# Refining a minibinder against a DUF6876 domain-containing protein

The target is a DUF6876 domain-containing protein from Burkholderiales.

Target sequence: MKKNAAELLGNLSQFIGSEHYYRLLPTFVVTDGLRYLMDNADCYWLAQLYGLHLSDVDFNQNPFTVLKFTRKNNGGIVNIEDGNGNLLVQQRLDYADFPFDEYRLYACWDGRYWVGMLVSEY

Starting binder: SEERLEELWKKFVEFFNEFREKAKEGLVKPIIDENGIIDGWGMTEESLKKYDELFEEVVKERRKVKEEQ

Every structure and every binding effect described here was computed, and none was checked by experiment.

## Round 1: F12L + D39Y + F55L

Predicted affinity was much lower, so the working design stayed as it was. In that design, F12 on the binder's first helix packed against target L25 and Q48, while F55 on the second helix covered target L25, P26 and L52. D39, on the binder's strand, only grazed target R23. The mutant's modelled pose was too uncertain to read new contacts from. Leucine is still oily, but giving up two aromatic rings at once may have cost too much packing.

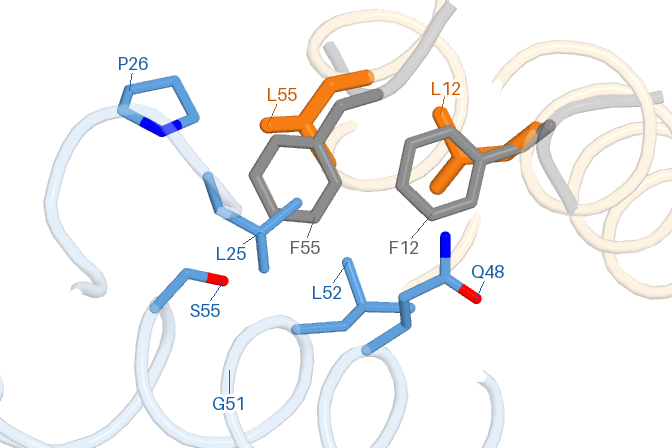
Close-up of binder mutations F55L and F12L near target L25, P26, Q48 and L52, with old side chains in gray, new ones in orange and target residues in blue. Here and below, any dashes link polar atoms that lie close in one sampled model; the description keeps to bonds found in a majority of the models.

## Round 2: Y51F + V58I + R62A

This combination also gave much lower predicted affinity and was not kept. All three residues sit on the binder's second helix. Y51 had packed on target L25 and hydrogen-bonded to target Q48, and V58 had packed on target L52. R62 had reached target L52 and H53, with a hydrogen bond to H53 and a salt bridge to D56. The mutant had no reliable pose. Alanine is probably too small and too inert to replace what R62 did, though the three changes were not separated.

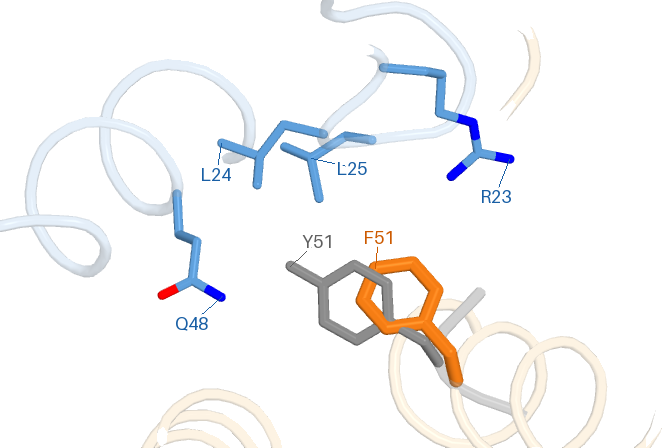
Close-up of binder mutation Y51F, laid onto the earlier pose, near target L24, L25 and Q48.

## Round 3: F12L + K24V + F55R

Again the predicted affinity fell a long way, and the working design was unchanged. F12L returned, now with K24V, which removed a first-helix lysine that had formed a salt bridge with target D42. F55R replaced an aromatic ring with a charged chain beside target L25, P26 and L52. No trustworthy pose emerged. A positive charge probably suits that oily patch poorly, but the drop belongs to the trio.

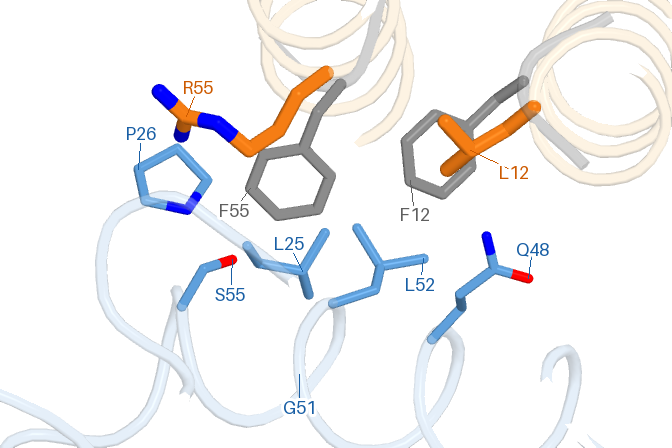
Close-up of binder mutations F55R and F12L, laid onto the earlier pose, near target L25, P26, Q48 and L52.

## Round 4: F16L + E34R + R63V

The model put predicted affinity much lower, and the mutations were dropped. F16, on the binder's first helix, had packed on target L24 and Y44. E34, in a loop, had no steady target contact. R63, on the second helix, had hydrogen-bonded to the backbone of target S55 and formed a salt bridge with target D56. The new pose was unreliable, but valine's side chain can make neither of R63's polar contacts, which may be part of the loss.

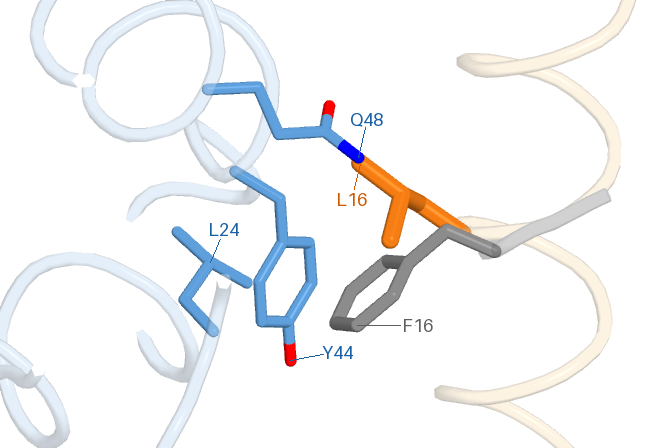
Close-up of binder mutation F16L, laid onto the earlier pose, near target L24, Y44 and Q48.

## Round 5: G40I + W41F + R62Y

Predicted affinity was higher, and all three mutations entered the working design. In the loop after the binder's strand, G40 had touched nothing steadily, whereas I40 packed on target Y22 and R35. Next to it, W41 had covered a broad set of target residues, including Y22, L24 and M38, and F41 lost steady contact. On the second helix, Y62 gave up R62's salt bridge with target D56 but kept its packing on L52 and H53 and its hydrogen bond to H53. Tyrosine's mix of ring and hydroxyl plausibly suits that spot, though the gain was shared by three changes.

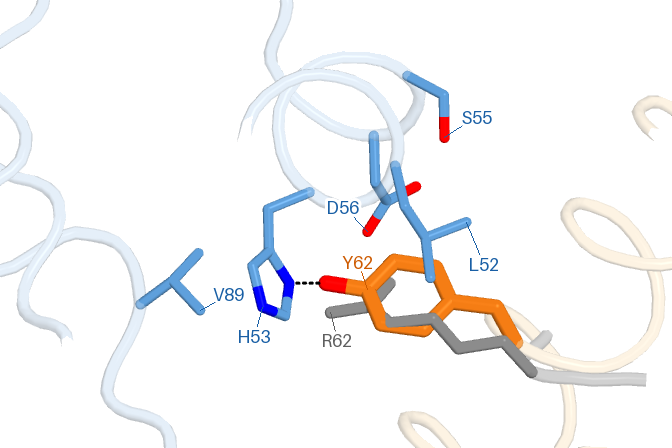
Close-up of binder mutation R62Y near target L52, H53 and D56.

## Round 6: F19L + I40P

Another higher predicted affinity followed, and both mutations were carried forward. F19, on the first helix, had no steady target contact, nor did L19. P40 kept the packing on target R35 but lost that on Y22. Elsewhere, the salt bridge to target R23 passed from binder D52 to binder D33, and Y51 regained packing on target L25 along with a hydrogen bond to its backbone. These mixed shifts do not clearly explain the gain.

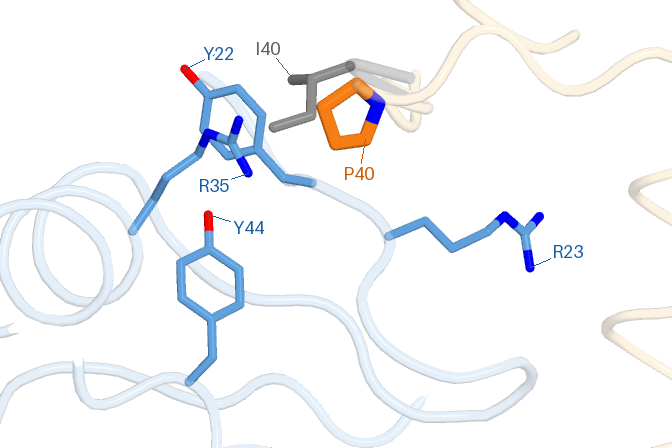
Close-up of binder mutation I40P near target Y22 and R35.

## Round 7: F16S + K66R

Predicted affinity was essentially unchanged, so the working design stayed put. S16 lost the packing F16 had made on target L24 and Y44, but hydrogen-bonded to target Q48. Near the end of the second helix, K66 had barely met target D56, while R66 formed a salt bridge with it. The new polar contacts may have offset the lost aromatic packing.

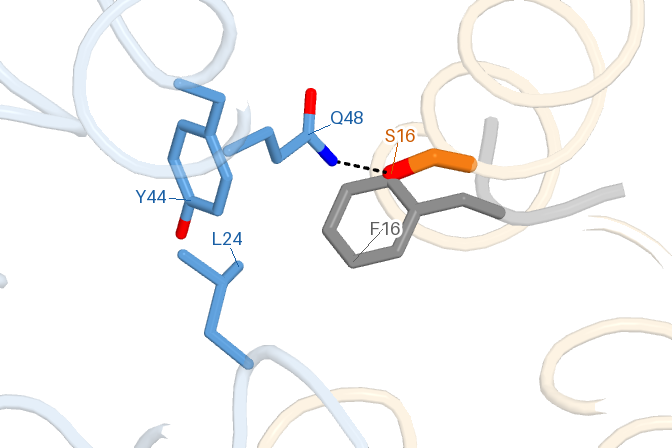
Close-up of binder mutation F16S near target L24, Y44 and Q48.

## Round 8: I37V + P40I + S47E

There was no real change in predicted affinity, and none of these mutations was kept. V37, on the binder's strand, lost I37's packing on target Y21 but held on to Y22, R23, V29 and Y113. I40 again touched target Y22 as well as R35. Position 47, on the second helix, had no steady contact before or after. Valine is smaller but equally oily, which may be why so much of the packing survived.

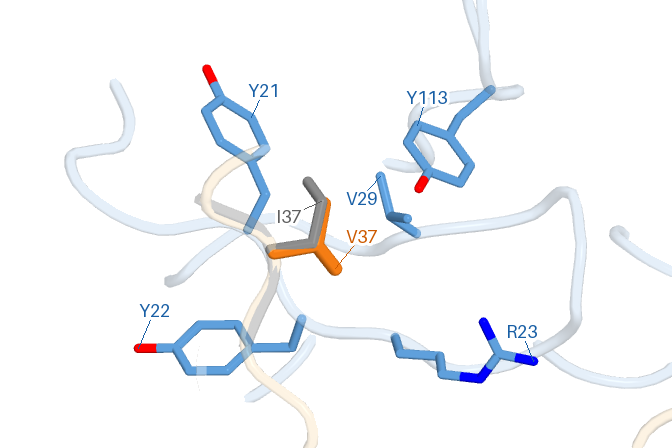
Close-up of binder mutation I37V near target Y21, Y22, R23, V29 and Y113.

## Round 9: D39S + P40I + F55W

Predicted affinity rose, and this trio became part of the working design. S39 still only brushed target Y22 and R23. I40 now paired backbone to backbone with target R23, made a backbone hydrogen bond to R35, and packed on L24, R35 and Y44. On the second helix, W55 covered target L52 as well as the L25 and P26 that F55 had touched. The added contacts at I40 may have helped, but the gain cannot be assigned to one mutation.

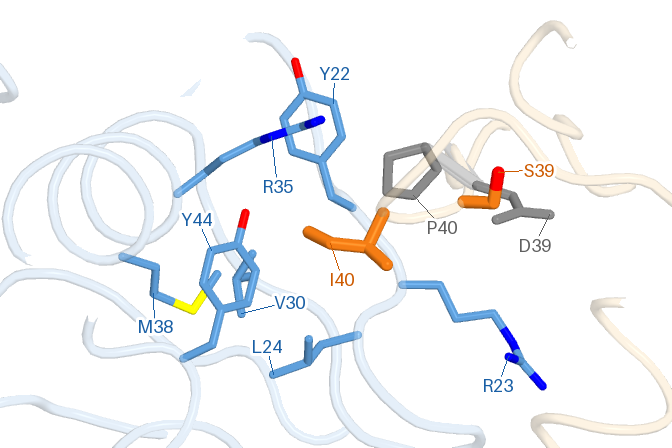
Close-up of binder mutations P40I and D39S near target R23, L24, R35 and Y44.

## Round 10: I38V + S39L + K66S

Here predicted affinity was much lower, and the working design held. On the strand, V38 kept the backbone pairing with target Y21 and R23 and the packing on Y22, but lost I38's contact with H20. L39 packed on target R23, where S39 had only brushed it. At position 66, lysine and serine alike barely met target D56. Contacts this similar do not account for so large a drop.

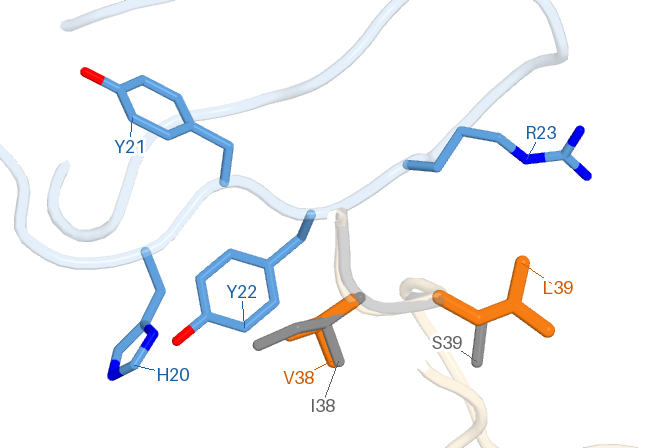
Close-up of binder mutations I38V and S39L near target H20, Y21, Y22 and R23.

## Round 11: N35Y + I37F + W55T

The prediction came out about level, and the working design was retained. In the loop before the strand, Y35 packed on target R112 just as N35 had. F37 lost target Y22 but kept Y21, R23, V29 and Y113. T55 still touched target L25 and P26 but no longer L52. Phenylalanine's oily ring seems tolerable at position 37, at least in this combination.

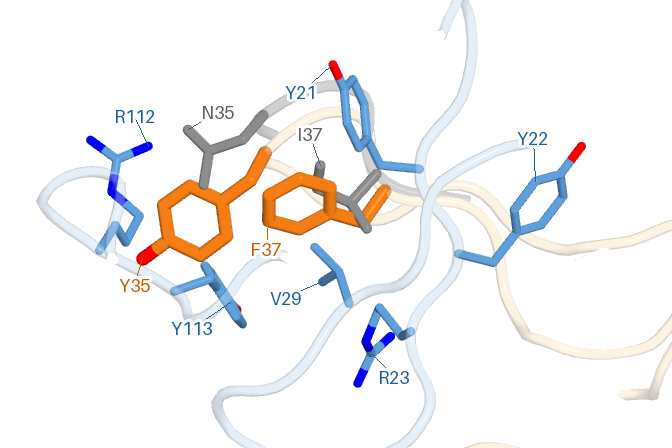
Close-up of binder mutations I37F and N35Y near target Y21, R23, V29, R112 and Y113.

## Round 12: F16L + I37Y

Much lower predicted affinity ruled this pair out. L16 left target L24 and Y44 and packed on Q48 instead. Y37 kept target Y21, V29 and Y113 and gained a hydrogen bond to D110, but lost its packing on Y22 and R23. The packing lost at the two positions probably outweighed the new hydrogen bond.

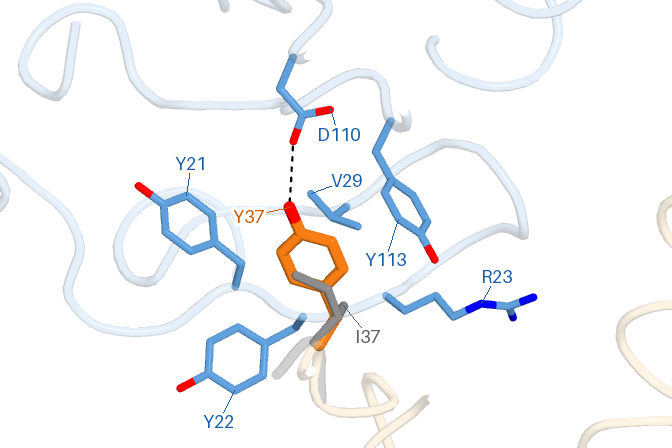
Close-up of binder mutation I37Y near target Y21, V29, D110 and Y113.

## Round 13: F12R + F16R + I37L

Predicted affinity dropped sharply, and the working design did not change. R12 exchanged packing on target L25 for a hydrogen bond to Q48. R16 still packed on target Y44 but lost L24. L37 kept target Y21, V29 and Y113 without Y22 or R23. Two charged chains were probably poor substitutes for aromatic rings beside target leucines.

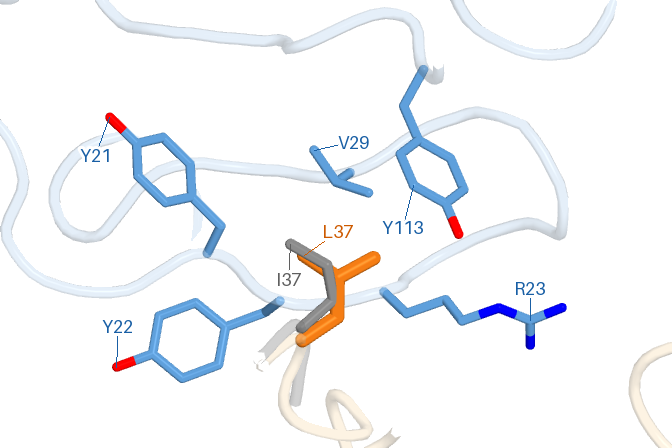
Close-up of binder mutation I37L near target Y21, V29 and Y113.

## Round 14: I38P + S39P

Predicted affinity was lower, though not drastically, and the prolines were not kept. P38 still packed on target Y22 and paired with the backbone of R23, but lost the pairing with Y21 and the packing on H20. P39 only grazed target R23. Proline's restricted backbone tends to suit a paired strand poorly, which may have contributed.

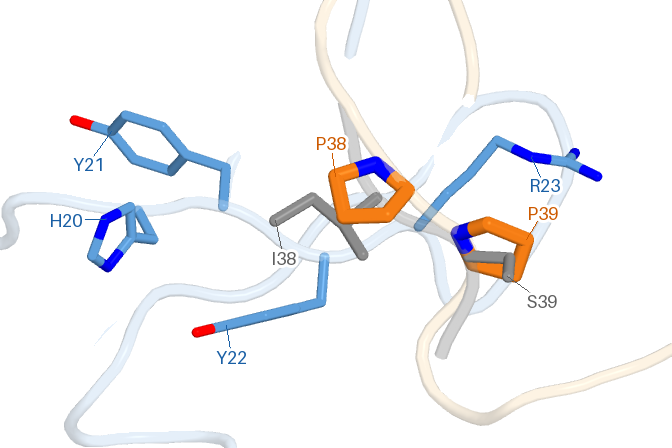
Close-up of binder mutations I38P and S39P near target H20, Y21, Y22 and R23.

## Round 15: I40P + D52L + Y62K

A much lower predicted affinity left the working design in place. P40 packed on target Y22 but lost both backbone hydrogen bonds and the contacts with L24, R35 and Y44. L52, on the second helix, kept target P26 but not D52's salt bridge with R23. K62 formed a salt bridge with target D56 yet lost H53 entirely. Binder D33 picked up a salt bridge with target R23, which was probably too little to cover so many losses.

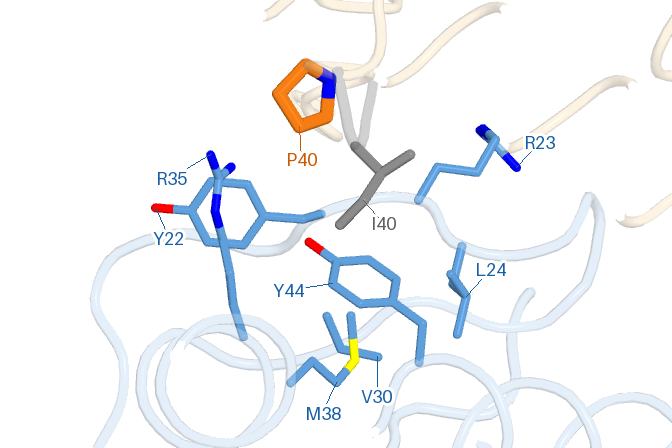
Close-up of binder mutation I40P near target Y22, R23, L24, R35 and Y44.

## Round 16: F12Y + I37K + D52Q

Predicted affinity was far lower, and nothing was carried forward. F12 had packed on target L25, I37 on Y21, Y22, R23, V29 and Y113, and D52 on P26 with a salt bridge to R23. No dependable pose was available for the mutant. K37 would bring a positive charge close to the like-charged target R23, a likely drawback.

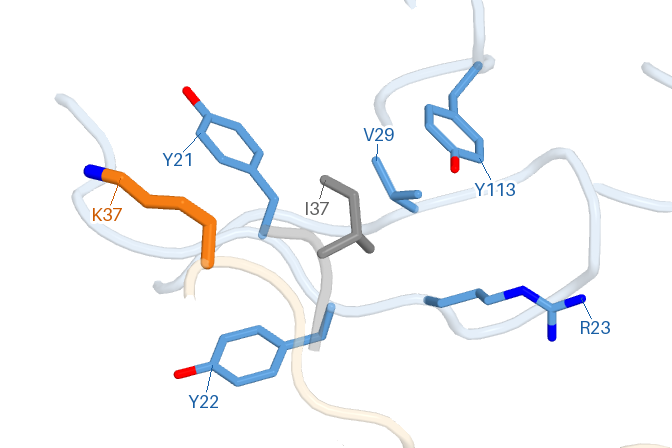
Close-up of binder mutation I37K, laid onto the earlier pose, near target Y21, Y22, R23, V29 and Y113.

## Round 17: D33Y + L48F + R63D

Predicted affinity was again much lower, so the working design stood. Y33 lost D33's hydrogen bond to target Y113. F48, on the second helix, packed on target R23, which L48 had barely met. D63 lost R63's hydrogen bond to the backbone of target S55. The whole pose also shifted. A negative charge at position 63, near target D56, was probably unhelpful.

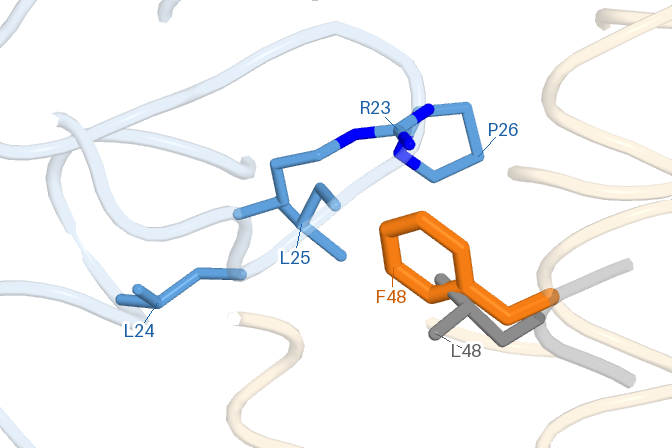
Close-up of binder mutation L48F near target R23, with the old binder laid onto the new pose.

## Round 18: R20L + I38L + I40Y

Predicted affinity barely moved, and the working design was kept. L20, on the first helix, still packed on target Y44 but lost R20's salt bridge with D42. L38 kept target Y22 and the pairing with R23, but not H20 or the pairing with Y21. Y40 held the backbone pairing with R23 and the packing on L24, R35 and Y44, then added V30, M38 and a hydrogen bond to D39. Those extra contacts may have balanced the losses.

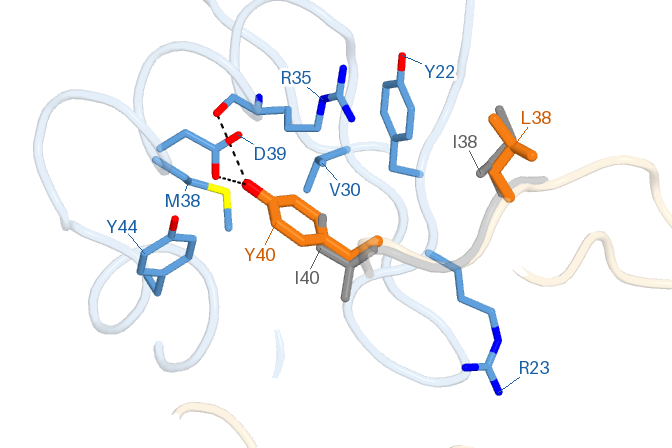
Close-up of binder mutations I40Y and I38L near target Y22, R23, R35, M38, D39 and Y44.

## The overall best

The best design was the one from round 9, carrying F19L, D39S, G40I, W41F, F55W and R62Y. Its predicted affinity was far higher than the starting binder's.

Final binder: SEERLEELWKKFVEFFNELREKAKEGLVKPIIDENGIISIFGMTEESLKKYDELWEEVVKEYRKVKEEQ

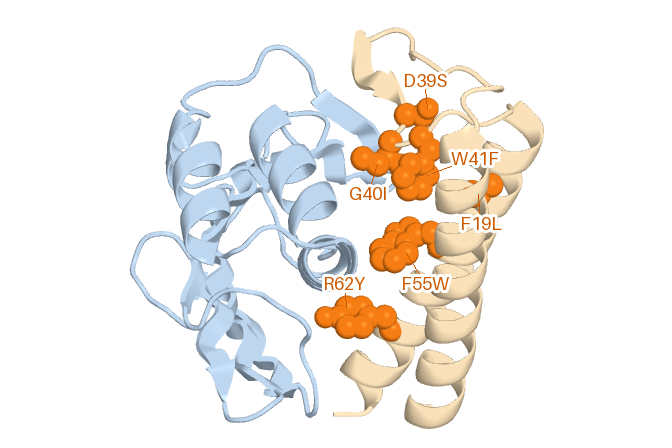
The whole final complex, with the target in pale blue, the binder in pale orange and the side chains that differ from the start as orange spheres.

## What this target wants from a binder

On the first helix, the predictions favor keeping F12 against target L25: leucine, arginine and tyrosine all came with large drops, though never alone. F16 is less clear, since leucine and arginine appeared in poor combinations while serine was tolerated.

On the strand, position 37 wants an oily side chain. Valine and phenylalanine held level, while lysine, tyrosine and leucine fell in mixed company. Position 38 supports backbone pairing with target Y21 and R23; leucine passed, and proline is best avoided. At 39, small serine was in the best design, while tyrosine, leucine and proline all sat in losing sets.

Position 40 favors isoleucine or tyrosine, which can pack near target R35 and Y44 while pairing with R23. Proline's record there was mixed.

On the second helix, position 55 favors a broad aromatic over target L25, P26 and L52. Threonine was tolerated once, but arginine is a poor bet. Position 62 favors tyrosine, which joins packing on target L52 with a hydrogen bond to H53; alanine and lysine fared badly in combination. Keeping D52 near target R23 and R63 near the backbone of S55 also looks prudent, since every set that replaced either one fell sharply.